# Designing a nanobody against a RelE/ParE family toxin

The target is a type II toxin-antitoxin system RelE/ParE family toxin from Bacteroidota, possibly one domain of it.

Target sequence: MGAYKISKECEIDISEIYEYGIEKFGLKQAQEYLIGLHNLFQTLTENSGIGTDASEFYLTLKRFVYKSHMVFYLQSESGIFIVRTLSQKYGLRTSFDIIISKK

Starting nanobody, numbered sequentially along the chain: QVQLVESGGGSVQAGGSLRLSCAASGNVSSIVIVGWFRQAPGKEREGVAALFISFGVRYYADSVKGRFTVSLDNAKNTVYLQMNSLKPEDTALYYCAAILSGRSGLVNDSGSYQYWGQGTQVTVSA

The two are predicted to dock like this:
């Protein structure tokens, strides 16, 4: 089931976004945030070229802003692979280390 | 079109366990969220648990947190609801349901779900 693939690190990213959202804004806003994030990933699957180049972090990487987060992804023959979804408060070098984590 | 079939219901004494299955078929790649709902006689249908399929993020109602676990076997297109430490108040008809791609809604709102199973009965005796 599902239309796109995400990394294990991105699963953790999204889980943390959800838990933080519940704590700060309540269950309803947290769920709406995640539904919107899914809709974005679906849009990227259908139109993977709309992201901006992020190759300064990793060759062929693309990014797209979603509210207070940045979605990093790779294009593939079968769709897209979502690498990370990170808060924009991370530094550039720290974001690079986080994006390129071990398997 | 999506079809959902629940199984695994039955009778158990309080403190016992059951595992429900929700087998999905048809256009399963369009499923975003699978939710579990229950309805006891004379009560409103309520959301119990949900799984964001591609995210692995799980929702649980407060009444079942720590006792129920939702999981996915993607090879079998099947979502499970593991129910432990069952109580008589868990007695209900349990449904699985799906939210498809391109829809909006909340995981605990039955009105957000487009496809529903027929339900499987869970009875917990004191």
């Amino acid at each position: 089931m599902g239309a796109y693939k995400i990394s294990k690190e991105c699963e953790i990213d999204i889980s943390e976004i959800y838990e933080y959202g519940i704590e700060k804004f309540g269950l309803k806003q947290a769920q709406e945030y995640l539904i919107g994030l899914h809709n974005l990933f679906q849009t990227l699957t259908e139109n993977s070229g709309i992201g901006t180049d992020a190759s300064e972090f990793y060759l062929t990487l693309k990014r797209f802003v979603y509210k207070s987060h940045m979605v990093f992804y790779l294009q593939s023959e079968s769709g897209i692979f979502i690498v990370r979804t990170l808060s924009q408060k991370y530094g550039l070098r720290t974001s690079f280390d986080i994006i390129i984590s071990k398997k | 079109q999506v079809q959902l079939v629940e199984s695994g219901g039955g009778s158990v004494q309080a403190g016992g366990s059951l595992r429900l299955s929700c087998a999905a078929s048809g256009n399963v790649s369009s499923i975003v969220i699978v939710g579990w709902f229950r309805q006891a006689p004379g009560k409103e249908r309520e959301g119990v648990a949900a799984l964001f399929i591609s995210f692995g993020v799980r929702y649980y109602a407060d009444s079942v947190k720590g006792r129920f676990t939702v999981s996915l076997d993607n090879a079998k297109n099947t979502v499970y609801l593991q129910m432990n430490s069952l109580k008589p108040e868990d007695t209900a008809l349990y449904y699985c349901a799906a939210i498809l791609s391109g829809r909006s809604g909340l995981v605990n709102d039955s009105g957000s779900y487009q496809y529903w199973g027929q339900g499987t009965q869970v009875t917990v005796s004191a």

All structures and effects on binding here are computed, reflecting how a structure prediction model judges the interface, and none is measured.

## Contacts around the target's Leu34 and His38

The first design combines Val32Ile in CDR1 with Phe52Ser in CDR2. Val32 rests against target His38, and Phe52 against target Leu34. Predicted binding is about unchanged, so the starting nanobody remains the current lead. Ile32 keeps its contact, Ser52 hydrogen-bonds to His38, and CDR1 gains backbone hydrogen bonds to target Gly2 and Ala3. These gains may offset lost packing, including that of binder Tyr59 on target Leu27.

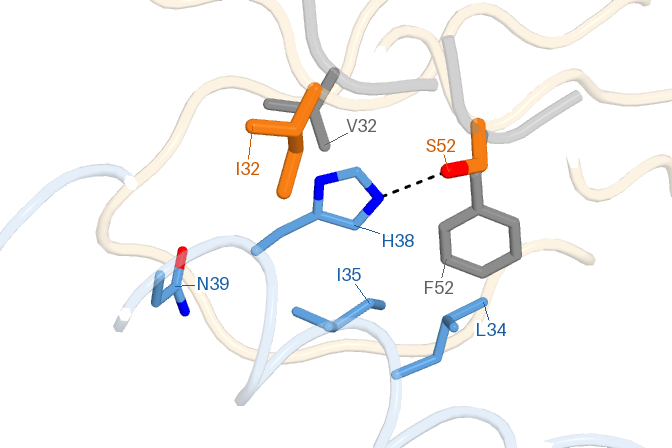
Val32Ile and Phe52Ser near target Leu34 and His38, with old side chains gray, new ones orange and target residues blue. Here and below, any dashes link polar atoms that lie close in one sampled model; the text counts only contacts that most of the models share.

Ile33Leu and Asn108Gly alter residues that only graze the target, Ile33 at Ile35 and Asn108 at Leu27 and Gln31. The modelled interface deteriorates. Both replacements brush Gln31, and binder Phe52 gains contact with target Tyr18, which does not explain the loss.

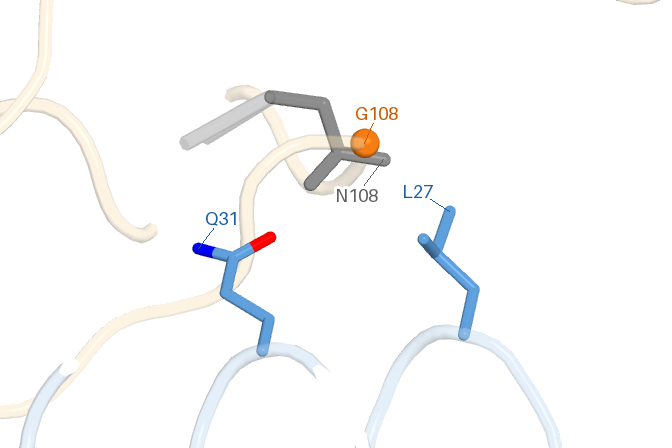
Asn108Gly beside target Leu27 and Gln31.

## CDR2 and the hydrophobic patch

Phe55Met, Ser101Arg and Val107Gly come next. Phe55 sits against a largely hydrophobic patch of target Tyr4, Ile14, Leu34, Leu37, His38 and Phe41. In CDR3, Ser101 hydrogen-bonds to target Gln42, while Val107 lies against target Gln31 and bonds to it through the backbone. This design is a far poorer predicted binder, and the model cannot place it reliably. Flexible methionine may fill the patch less well than a flat ring, though either CDR3 mutation could contribute.

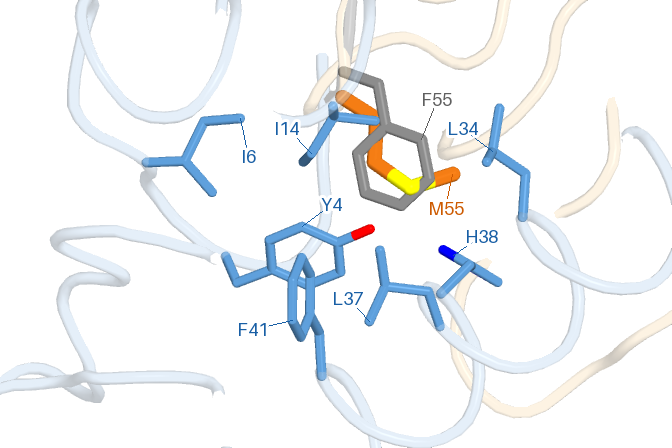
Phe55Met among target Tyr4, Ile14, Leu34 and Phe41.

Phe55Trp and Ser101Lys change the same patch contact and the hydrogen bond to Gln42. The pair is predicted to destabilize the complex severely. No dependable arrangement emerges, perhaps because tryptophan is too bulky, although lysine's effect cannot be separated.

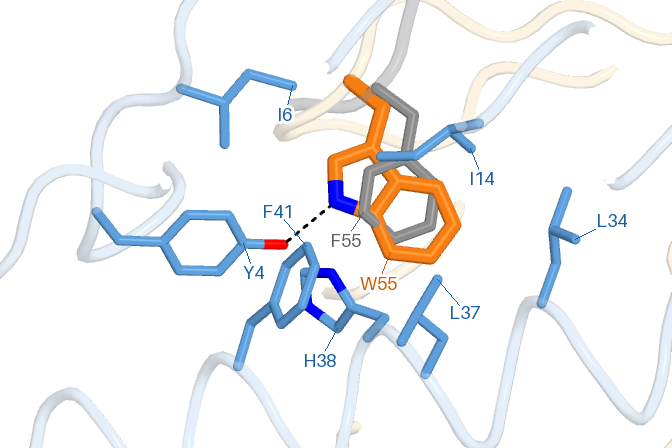
Phe55Trp with target Tyr4, Leu37, His38 and Phe41.

Phe55Asp replaces the ring in the patch, while Tyr59Met replaces the one on target Leu27. By the model, this design is much less likely to bind, and its position is uncertain. Burying a carboxylate among nonpolar side chains is usually costly and could account for this.

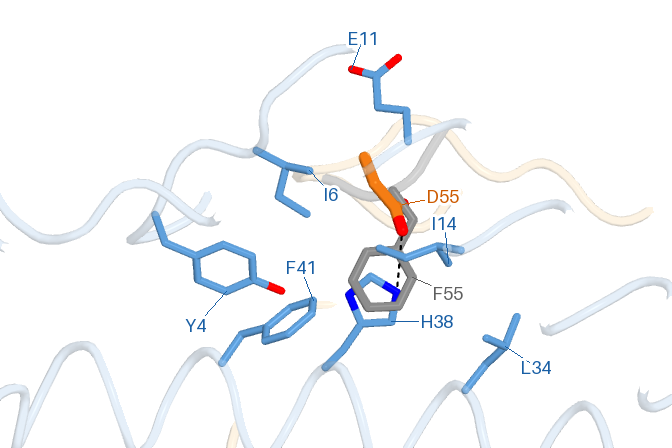
Phe55Asp near target Ile6, Glu11, Ile14 and Phe41.

## CDR2 and CDR3 along the target's helices

Val57Ile, Arg103Ser and Leu106Phe span both loops. On the target, Val57 contacts Tyr18 and Leu34, Arg103 skims Ile35 and Asn39, and Leu106 leans on Lys28 and Gln31. The modelled interface improves, and all three mutations enter the current lead. Ile57 now also reaches Ile14, the Ser103 backbone hydrogen-bonds to Asn39, and Phe106 keeps leucine's partners. Fuller hydrophobic packing and a better-seated CDR3 are plausible reasons, but no single mutation can be credited.

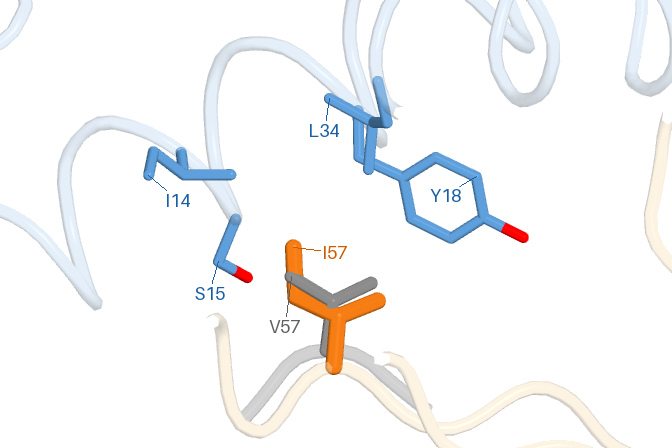
Val57Ile beside target Ile14, Tyr18 and Leu34.

In this lead, Ile33 packs against target Ile35, Phe52 against target Gln31 and Leu34, and Phe55 still occupies the patch. Introducing Ile33Arg, Phe52His and Phe55Tyr gives a much poorer predicted binder, with no trustworthy placement. Each mutation adds polarity at a packing contact, so any could be responsible.

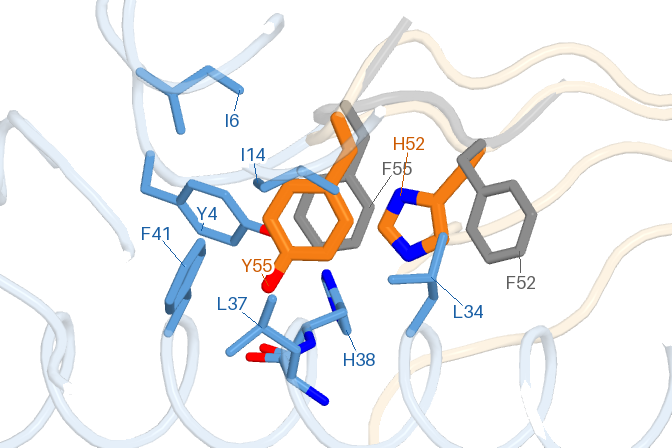
Phe55Tyr and Phe52His laid onto the earlier design's pose, near target Leu34, His38 and Phe41.

Ser29Thr, Phe55Val and Ser101Lys follow. Ser29 grazes target Gly2 and Ala3, Phe55 fills the patch, and Ser101 now hydrogen-bonds to target His38 while touching Gln42. The modelled interface deteriorates sharply and has no settled geometry. Valine is probably too small for the patch, and lysine also removes serine's hydroxyl.

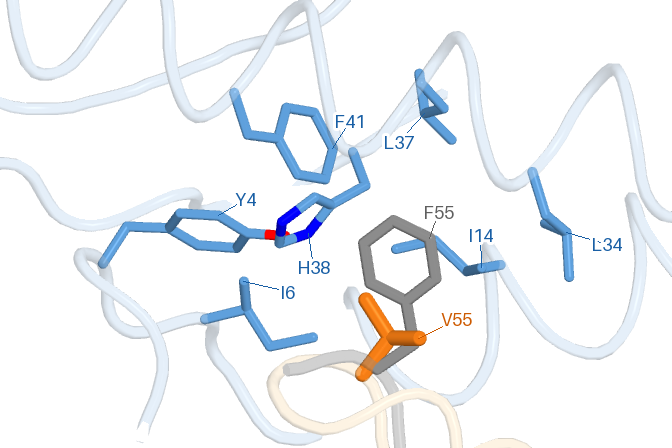
Phe55Val facing target Tyr4, Ile14, Leu37 and Phe41.

Phe55Tyr adds a hydroxyl to the ring in the patch, and Gly105Arg adds a side chain where the binder skims target Gln31, Glu32 and Ile35. Together they are predicted to destabilize the complex greatly, leaving no reliable pose. The hydroxyl may lack room or a partner, though arginine could also disturb CDR3.

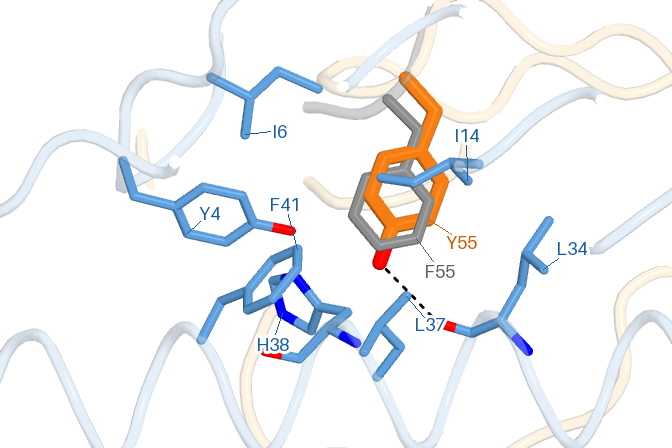
Phe55Tyr among target Ile6, Ile14, Leu37 and Phe41.

Phe52Gln and Phe106Thr replace rings that both contact target Gln31, with Phe52 also on Leu34 and Phe106 on Lys28. Binding becomes far less likely, by the model, which cannot dock the design with confidence. Phe55 is intact, so it apparently cannot hold the interface when both of these rings give way to smaller polar groups.

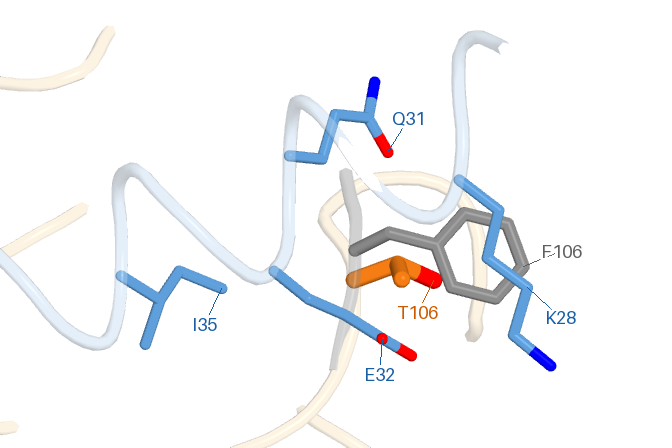
Phe106Thr beside target Lys28, Gln31 and Ile35.

Ser29Thr and Phe52Tyr modify the light contact with target Gly2 and Ala3 and the packing on target Gln31 and Leu34. The result is a poorer predicted binder. Thr29 fits more closely against its partners, but Tyr52 retains only Leu34, so lost packing on Gln31 may outweigh the gain.

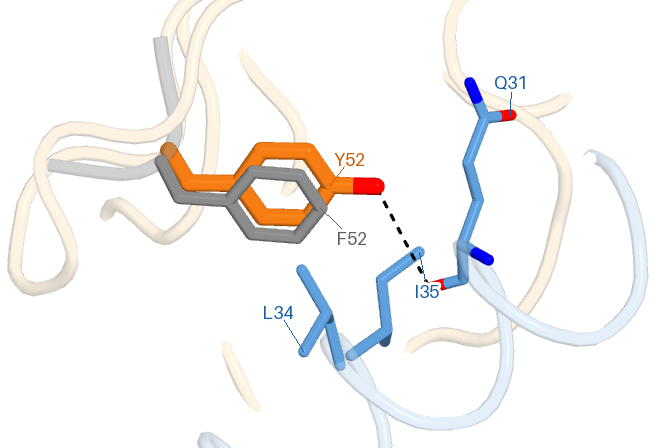
Phe52Tyr near target Gln31, Leu34 and Ile35.

Phe55Ile and Ile57Arg alter the patch residue and its neighbor, which covers target Ile14, Tyr18 and Leu34. The modelled interface deteriorates badly, with no convincing pose. Isoleucine lacks the ring's broad face, and arginine brings charge to a nonpolar surface, so both may be poorly suited.

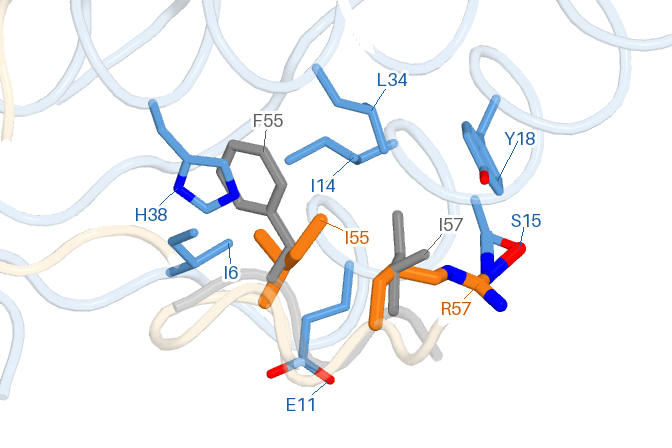
Phe55Ile and Ile57Arg near target Ile14, Tyr18 and Leu34.

## CDR3 beside Ile35 and Asn39

Val32Leu enlarges the residue on target His38, and Gly102Phe replaces a glycine whose backbone hydrogen-bonds to target Asn39. This design is less likely to bind, by the model. Leu32 keeps its contact and Phe102 settles on target Ile35, but binder Ile33 loses Ile35, and the backbone bonds from positions 102 and 103 to Asn39 disappear. The new ring may push the loop out of place.

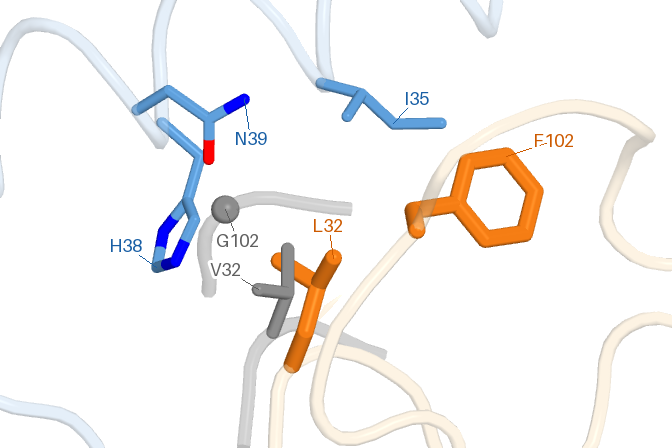
Val32Leu and Gly102Phe with target Ile35, His38 and Asn39.

Ile33Val, Gly105Arg and Phe106Leu affect, respectively, packing on target Ile35, glancing contacts around it, and packing on target Lys28 and Gln31. They are predicted to destabilize the complex. Val33 has no steady contact, Arg105 only brushes Ile35, Leu106 keeps just Lys28, and binder Ser103 loses its bond to Asn39. The smaller hydrophobic residues probably cover the helix less well. Because a pose survives with Arg105, Tyr55 becomes the likelier cause of the severe loss when those two were paired.

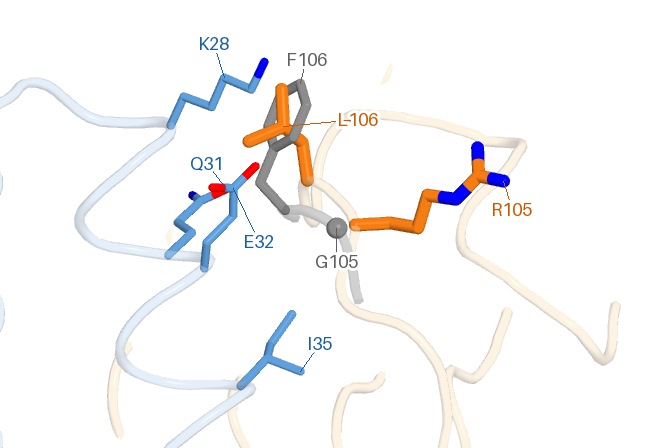
Phe106Leu and Gly105Arg along target Lys28, Gln31, Glu32 and Ile35.

## The target's N-terminus and the interface rim

Ser29Asp, Ser54Asn and Ser101Tyr replace serines that graze target Gly2 and Ala3, rest on Tyr4, and contact His38 and Gln42, respectively. Predicted binding holds about level, and the current lead stays. Asp29 packs more closely, Asn54 adds a hydrogen bond to the Tyr4 backbone, and Tyr101 trades the His38 bond for one to target Glu46. Binder Ile53 gains a backbone bond to His38, while Val28 loses target Met1. Extra polar contacts may bring little because they compete with water.

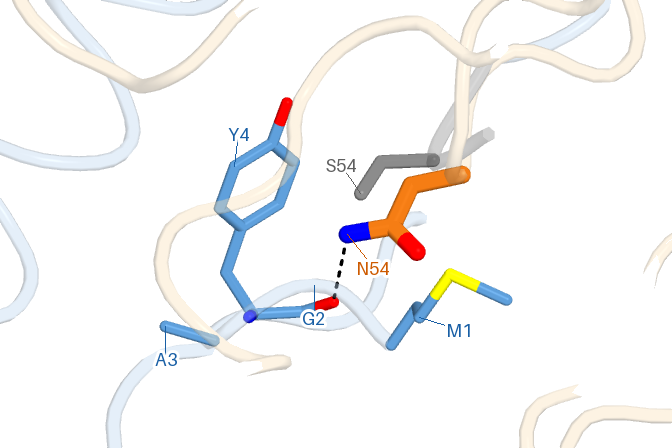
Ser54Asn beside target Met1, Gly2, Ala3 and Tyr4.

Ile53Val trims a side chain on target Met1, and Tyr59Trp enlarges the ring on target Leu27. The modelled interface is essentially as good as before, and neither mutation is kept. Both retain their partners, while binder Leu72 gains contact with Met1 and Val28 loses it, suggesting an even exchange.

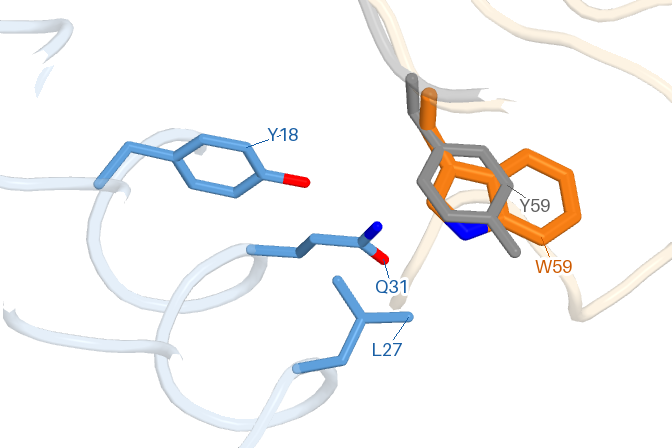
Tyr59Trp near target Tyr18, Leu27 and Gln31.

Val28Thr and Asn108Thr put threonines where Val28 packs on target Met1 and Asn108 brushes target Gln31. The pair is predicted to stabilize the complex and joins the current lead. Thr28 only skims Met1 and Gly2, and Thr108 still only brushes Gln31, so the contacts do not explain the gain.

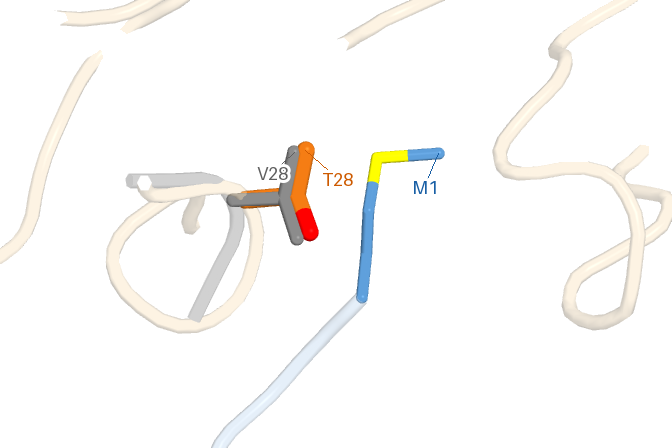
Val28Thr beside target Met1.

Ile53Val and Ser104Gly shorten residues that pack on target Met1 and graze target Ile35, respectively. This design is a poorer predicted binder. Both contacts persist, and framework residues Leu72 and Val79 also meet Met1. Since Val53 was tolerated in another combination, added flexibility from Gly104 is a possible but unproven cause.

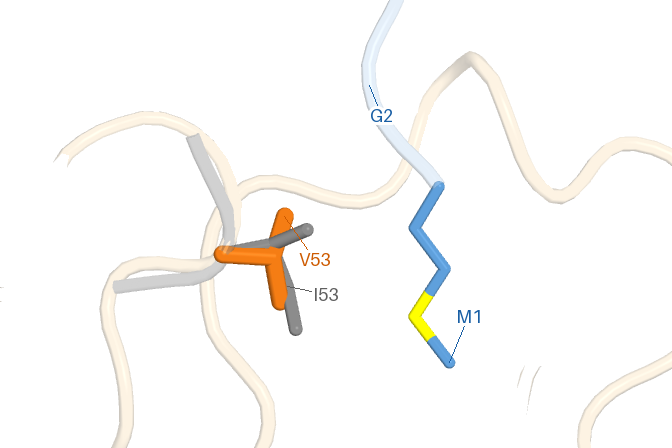
Ile53Val near target Met1 and Gly2.

## The complex as a whole

The best design carries Val28Thr, Val57Ile, Arg103Ser, Leu106Phe and Asn108Thr. It is a far better predicted binder than the starting nanobody, although confidence in its modelled interface is only moderate.

Final sequence: QVQLVESGGGSVQAGGSLRLSCAASGNTSSIVIVGWFRQAPGKEREGVAALFISFGIRYYADSVKGRFTVSLDNAKNTVYLQMNSLKPEDTALYYCAAILSGSSGFVTDSGSYQYWGQGTQVTVSA

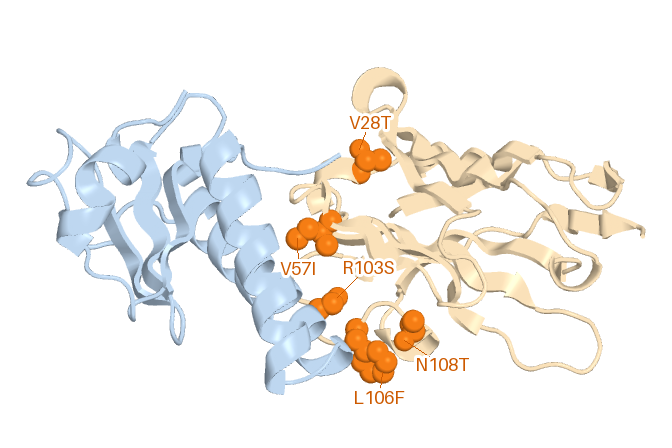
The final complex, with the target pale blue, the binder pale orange and side chains that differ from the start as orange spheres.

Above all, the predictions favor phenylalanine at binder position 55, against the target's hydrophobic patch. Every design that replaces it fares far worse, although each also carries other mutations. Around it, they favor nonpolar packing: Ile57 on target Ile14, Tyr18 and Leu34, Ile33 on target Ile35, and Phe52 and Phe106 around target Gln31. Position 52 has some latitude, since serine is tolerated alongside Ile32.

In CDR3, the predictions favor small residues at 102 and 103, whose backbones bond to target Asn39, and retain the Val107 backbone bond to target Gln31. At the rim, binder Ile31, Ile53, Asn74 and Asn77 hold target Met1, the threonines at 28 and 108 help as a pair for unclear reasons, and positions 29, 54, 59 and 101 accept some variation. The predictions argue against charge in the hydrophobic contacts, bulk at 102, and shrinking the side chains that cover the target's helices.